The target is the arginine repressor from Psittacicella.

Target sequence: MTKLYVSRRKTTPVPTAKITTTKKSKTQKTKSEKEQLKVVLEKNRSVINYLVDLVSYNNFSKATEILKELNKNGIDISIHKLRRFLTAANITKVANGKGLKYYKLSLMQNRLTLESKVETLVMSIQSNAVCILIKTVPAGAQIIAKICDSSADDLEILGTIAGDDVVMLIPKDVSEIERVEKRTKMLFKL

Starting binder: DDDDDDDDDALDALTILALATPGSPSEDIIDVLLEAYREIKEAGGGVSPEEVERIFRRELRKALQ

Here is the predicted structure of the unmutated complex.
Amino acid sequence: MTKLYVSRRKTTPVPTAKITTTKKSKTQKTKSEKEQLKVVLEKNRSVINYLVDLVSYNNFSKATEILKELNKNGIDISIHKLRRFLTAANITKVANGKGLKYYKLSLMQNRLTLESKVETLVMSIQSNAVCILIKTVPAGAQIIAKICDSSADDLEILGTIAGDDVVMLIPKDVSEIERVEKRTKMLFKL
Amino acid sequence: DDDDDDDDDALDALTILALATPGSPSEDIIDVLLEAYREIKEAGGGVSPEEVERIFRRELRKALQ
């Protein structure tokens, strides 16, 4: 009974609800815009991931063939938007030994698509007394090694050696190898 | 209205550009995209792909400082 709004409106000049409403409106509008951006970002990431899968399992020689396959799966985009996706995923036409060109994922360029999924490329991180060994999916080691090199000071490593599915990290100080392993696991959210 | 597609195109162009850019911090990218998107909307549409990239790169540089 202490706050009857109709009782001469003298409690109206305490605009706590007005300030709260104004902050809540701006916060909700910005939060709604951020959620919309997140939805669109994840939608477009999914299209990129789907494109990577398509070109990994199929031989497409024309972008229009890829577009038709996307349309069959409910992804309706323009050819110009598809070309932006192909560039973002680092999918290019690669000639085989017979001169036939197919859209393939380049080994050097899937970092941005995979930075959102880099944790899925790492299968295990282990150490012995002298180095840390990161096992990856096939063809994943060079990307993981480059991420580690970019963070070399934070990880406290001298460098990396990468094969196809294994990365070796060389610690600056082997007596700190447990800390290096821990930081490496944190980097890849293991 | 005629503007619905323009908003979606700007969001698509910005998000695809962010996904293509090496070294972008994933935690800050939503804030970068928000500021770039608001600027493109204030420009009233018709922003070229080169201008979208310039706006995105500028906002990204600010966030990395």

Every structure and effect described here comes from computed predictions, not from measurement.

Round 1 makes D12H/L19V/P22L in the starting binder, our first template. In helix 1, D12 hydrogen-bonds to target N44 and pairs with K81, while L19 rests against target L41, N44, R45 and I48. The loop residue P22 touches target L112. Predicted binding is weaker. In a shifted pose, H12 merely leans on K81, V19 misses N44, and L22 has no stable partner. Losing the aspartate's polar bonds and the leucine's reach may both matter.

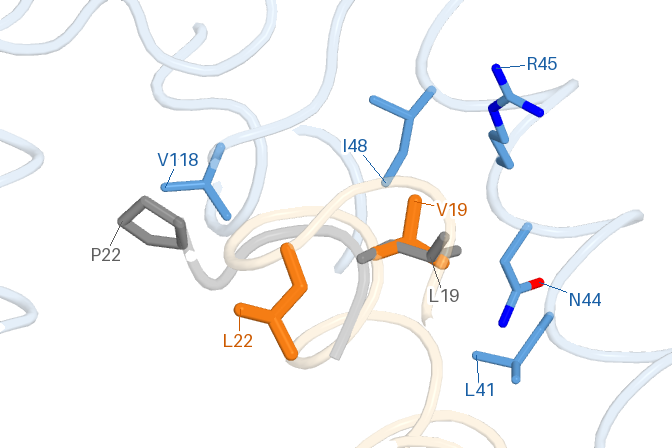
L19V and P22L near target L41, N44, R45 and I48, with old side chains gray, new ones orange and target residues blue. Only one of the repeated predictions is pictured each time, with dashes for its possible hydrogen bonds; some don't hold up in repeat predictions, and the text doesn't count them.

Round 2 tries D12E/A20V/D31L. Besides D12, this alters A20, which lies against target A88, and D31 in helix 2, which forms a salt bridge with target K34. The set is predicted to impair binding severely. No reliable pose emerges, so we can only suspect crowding at positions 12 and 20 or the missing charge at 31.

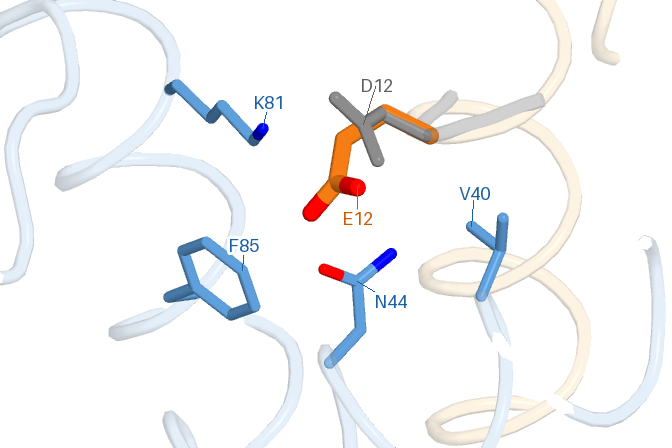
D12E beside target V40, N44, K81 and F85.

Round 3 changes helix 2 with D31N/L33E/R38K. D31 pairs with target K34, L33 touches target L37, and R38 bonds to target T30 and E33. Affinity is expected to fall. The binder sits differently, with its new E33 reaching target L41 and R45, while N31 and K38 hold nothing consistently. The new salt bridge to R45 apparently cannot replace those surrendered.

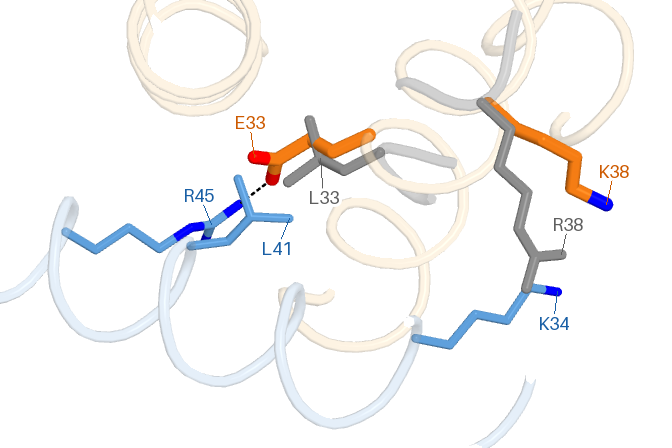
L33E and R38K with target K34, L41 and R45.

Round 4 applies L33F/L34D. Both leucines contact target L37, and L34 also lies along target E33 and K34. Predicted binding is much weaker, and the binder cannot be placed with confidence. An aspartate would plausibly suit neither the greasy L37 nor the acidic E33, though the bulkier phenylalanine could contribute.

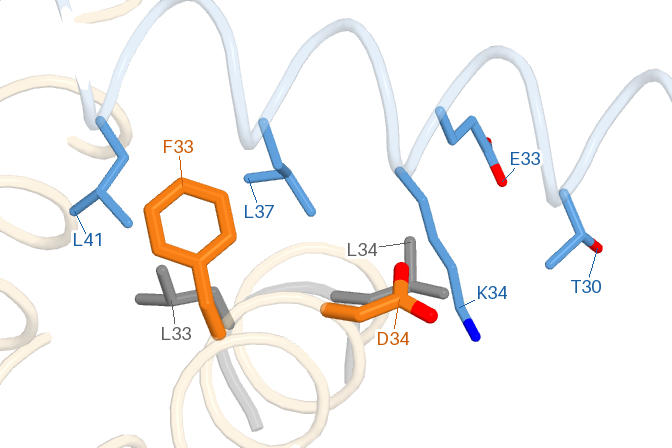
L34D and L33F near target E33, K34, L37 and L41.

Round 5 tests L11S/A20K/L34K. L11 nestles against target Q36, L37 and V40, A20 meets target A88, and L34 covers target E33, K34 and L37. These mutations are expected to reduce affinity sharply. There is no trustworthy pose to inspect, but making all these positions polar probably strips away useful hydrophobic surface.

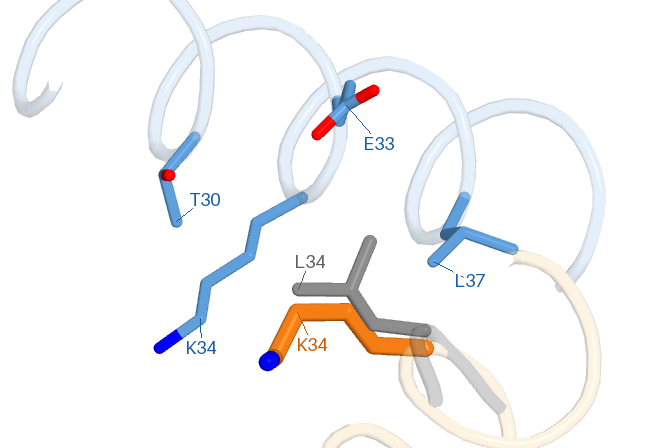
L34K among target T30, E33, K34 and L37.

Round 6 introduces D12L/L33R/L34I, replacing the partner of target N44 and K81 and both helix 2 leucines on target L37. Binding is predicted to weaken. In a different pose, L12 contacts target N44, R84, F85 and A88, R33 touches target L41, and I34 keeps target K34 and L37. Leucine's side chain cannot reproduce the aspartate's polar bonds, which may outweigh the added packing.

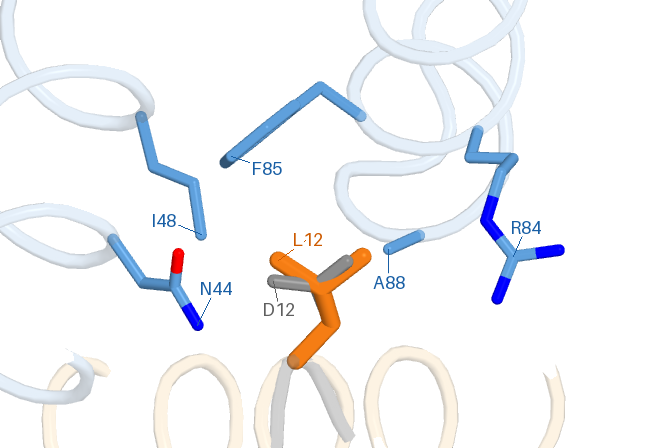
D12L with target N44, R84, F85 and A88.

Round 7 makes L11I/T15I/I30E. L11 sits on target Q36, L37 and V40, T15 touches target V40 and L41 and hydrogen-bonds to N44, and I30 lies against target K34 and K38. The result is far weaker predicted binding, with no dependable pose. Losing the hydroxyl at 15 is one possible cause. Another is that lysines have long nonpolar stems, which isoleucine may cover better than glutamate does.

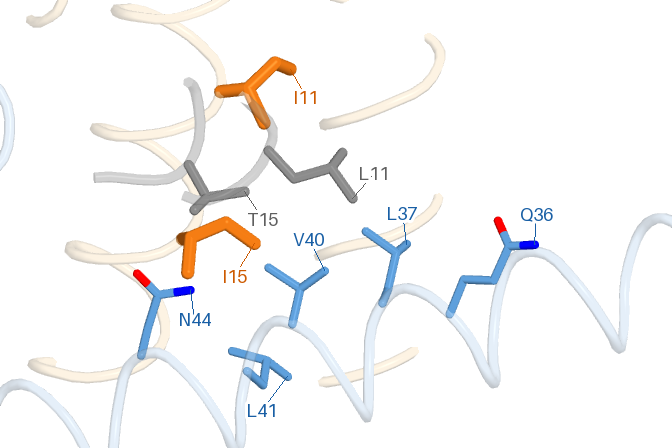
T15I and L11I facing target Q36, L37, V40, L41 and N44.

Round 8 brings A13H/T15S/L33A. A13 only grazes target R84, T15 bonds to target N44, and L33 rests on target L37. Together they are predicted to improve binding, and this design becomes the template. As the pose shifts, H13 lies against R84 and hydrogen-bonds to it, S15 preserves the threonine's contacts, and A33 scarcely reaches L37. Binder E27 gains a salt bridge to target K34, while R38 loses its bond to target T30. The new polar contacts may explain the gain, although no mutation is tested alone.

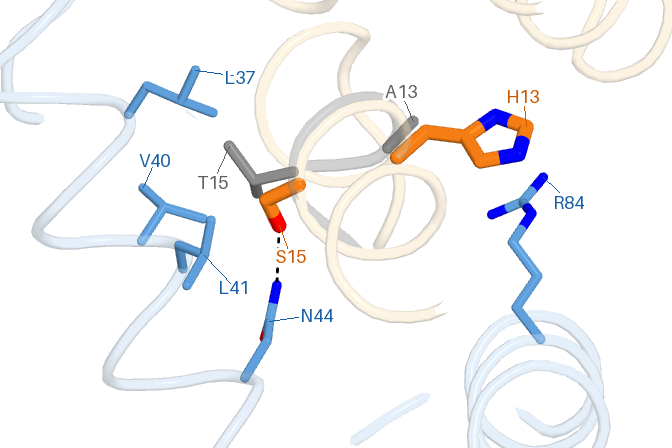
T15S and A13H with target V40, L41, N44 and R84.

Round 9 puts D5W/P25R/K41Y into the new template. D5 has no lasting contact, the loop residue P25 touches target L41 and R45, and K41 in helix 2 pairs with target E33. Expected affinity drops steeply. With the binder displaced, W5 finds target R84 and Y41 finds target P15, but R25 has no regular partner. The aromatic contacts seem a poor trade for the proline's fit and the lysine's salt bridge.

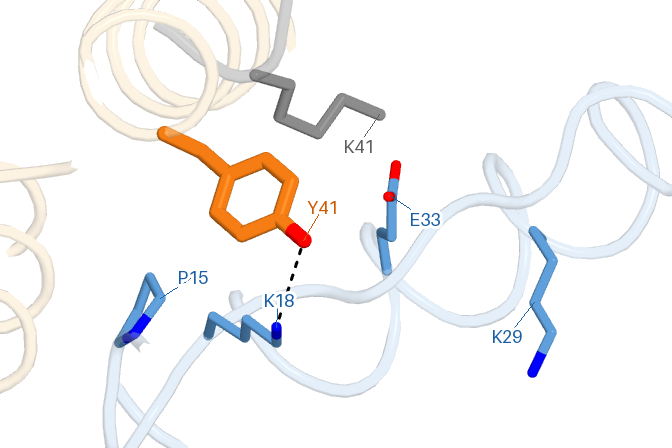
K41Y near target P15, K18, K29 and E33.

Round 10 examines L19H/R38E/L64Y. L19 sits among target L41, N44, R45 and I48, and R38 pairs with target E33. In helix 3, L64 touches target M186 and makes a backbone hydrogen bond to R183. The combination is predicted to impair binding greatly. The binder adopts another pose, where H19 retains only I48, E38 is unpartnered, and Y64 meets target M123. Histidine probably fits the leucine's largely nonpolar site poorly, and E38 may be repelled by target E33.

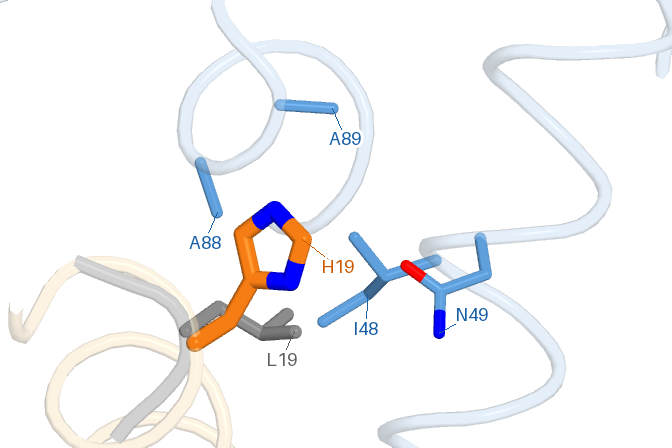
L19H beside target I48, N49, A88 and A89.

Round 11 tries D28I/A33R/A63P. D28 in helix 2 contacts target M186, while A33 and A63 just brush target L37 and M186, respectively. Predicted binding is far weaker, and no convincing pose is found. Such modest contacts explain little, though proline could disturb the end of helix 3 and arginine could crowd the interface.

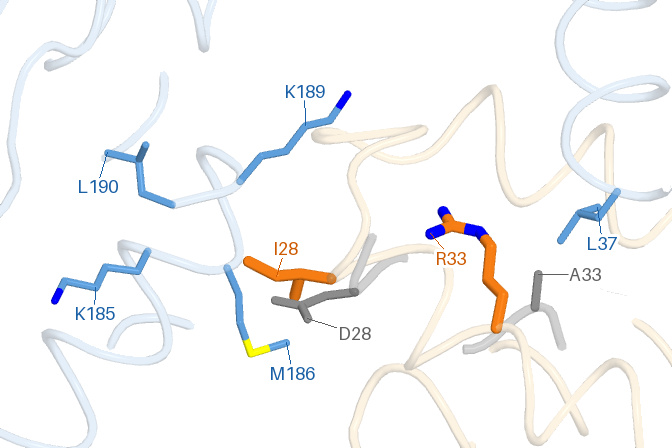
D28I and A33R with target L37, K185, M186 and K189.

Round 12 makes T21V/L64R. T21, at the end of helix 1, has no stable target contact, and L64 meets target R183 and M186. The pair is expected to enhance affinity and is carried into the template. The pose shifts, yet neither new residue engages the target consistently, so the contacts leave this gain unexplained.

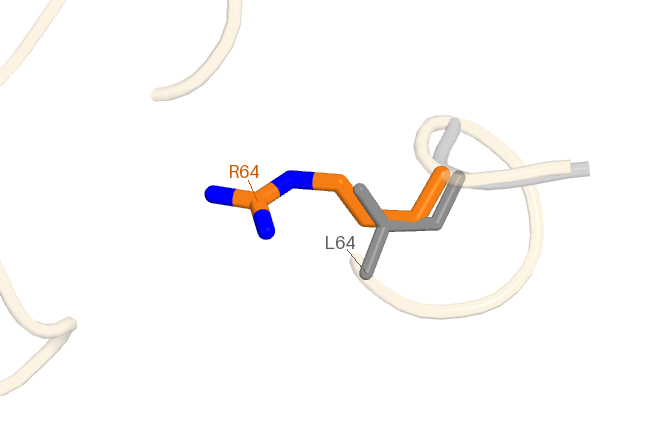
L64R, with no target residue near enough to draw.

Round 13 applies S15M/Y37H/R38Y. S15 touches target V40 and L41 and bonds to N44, Y37 leans on target E33, and R38 now only skims target T30. A large loss of affinity is predicted. In the shifted pose, M15 adds target L37 and bonds to N44 through the backbone, while H37 and Y38 lack steady partners. Binder I30 gains packing, but P25 leaves target L41, D12 loses its hydrogen bond to N44, and I16 no longer packs there. The long methionine may be prying helix 1 away from that asparagine.

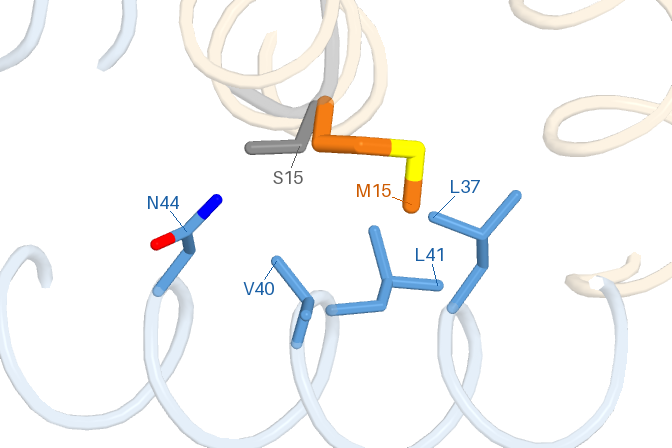
S15M against target L37, V40, L41 and N44.

Round 14 tests I16V/L19Q/Y37N. I16 fits among target N44, K81, R84 and F85, L19 occupies its site by target L41 and I48, and Y37 contacts target E33. Predicted binding becomes much weaker, leaving the pose uncertain. Each replacement is smaller or more polar, so lost packing is a reasonable guess.

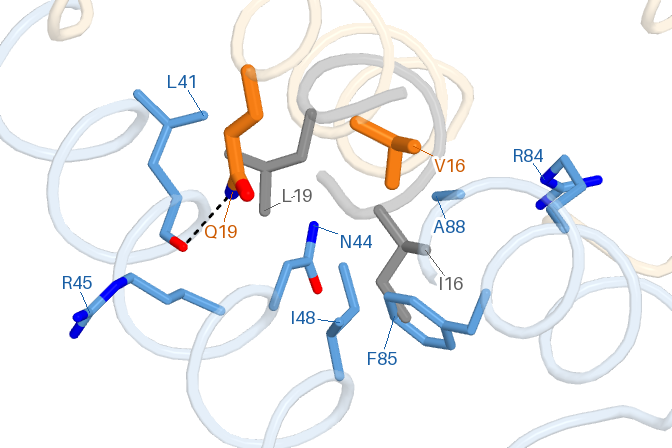
L19Q and I16V with target L41, N44, I48, R84 and F85.

Round 15 introduces L11M/P22S/S24N. L11 contacts target Q36 and L37. In the loop, P22 grazes target T120 and S24 has no consistent partner. Predicted binding is stronger, and the mutations are kept. The pose adjusts, and M11 extends to target E33 while retaining Q36 and L37. Both N24 and the backbone of binder G23 hydrogen-bond to target R45, which P25 no longer touches. The gain may come from methionine's flexible reach, the loop's new bonds, or both.

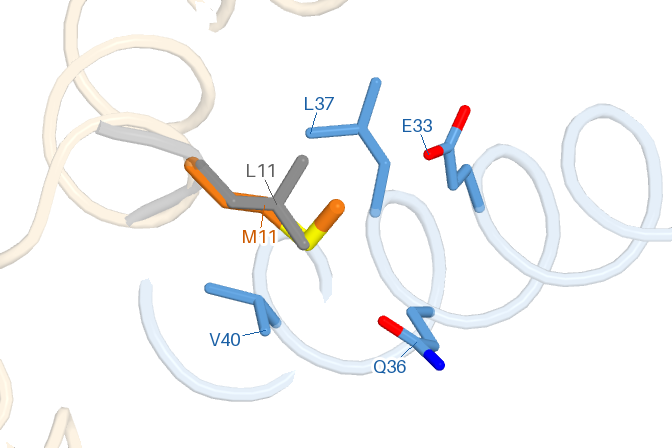
L11M beside target E33, Q36, L37 and V40.

That design is the best overall. It carries L11M/A13H/T15S/T21V/P22S/S24N/L33A/L64R, has a confidently modelled interface, and is predicted to bind far more strongly than the start.

Final binder: DDDDDDDDDAMDHLSILALAVSGNPSEDIIDVALEAYREIKEAGGGVSPEEVERIFRRELRKARQ

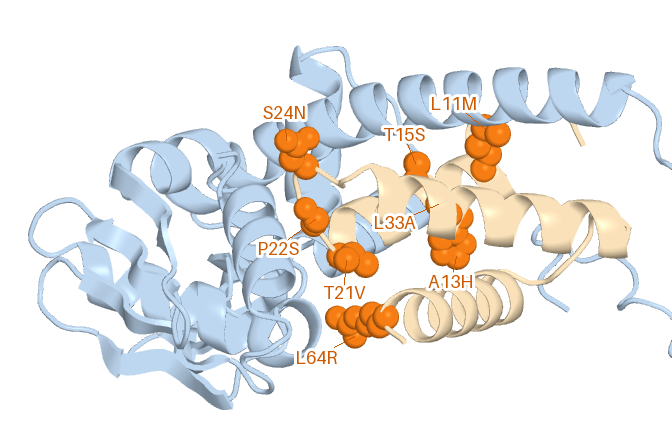
The whole final complex, with the target pale blue, the binder pale orange and side chains that differ from the start as orange spheres.

For this target, the predictions favor a binder that covers the hydrophobic strip of L37, V40, L41 and I48 while satisfying the polar residues around it. Because mutations come in groups, preferences at single positions remain inferences. On binder helix 1, they point to methionine or leucine at 11, isoleucine at 16, leucine at 19 and a small alanine at 20. Aspartate at 12 serves target N44 and K81, a small hydroxyl side chain at 15 also bonds to N44, and histidine at 13 meets target R84.

In the binder's loop, the favored pattern keeps P25 on target L41 and offers hydrogen-bond acceptors to target R45 at 23 and 24. Helix 2 supplies acidic E27 and D31 for the target's K34 and K38 patch, hydrophobic I30 and L34 for packing, and Y37 and K41 for target E33, while alanine suffices at 33. The predictions argue against replacing D12, adding bulk at 15 or 20, shortening 16 or 19, placing polar side chains at 11, 19, 30 or 34, and trading established salt bridges for scattered new contacts.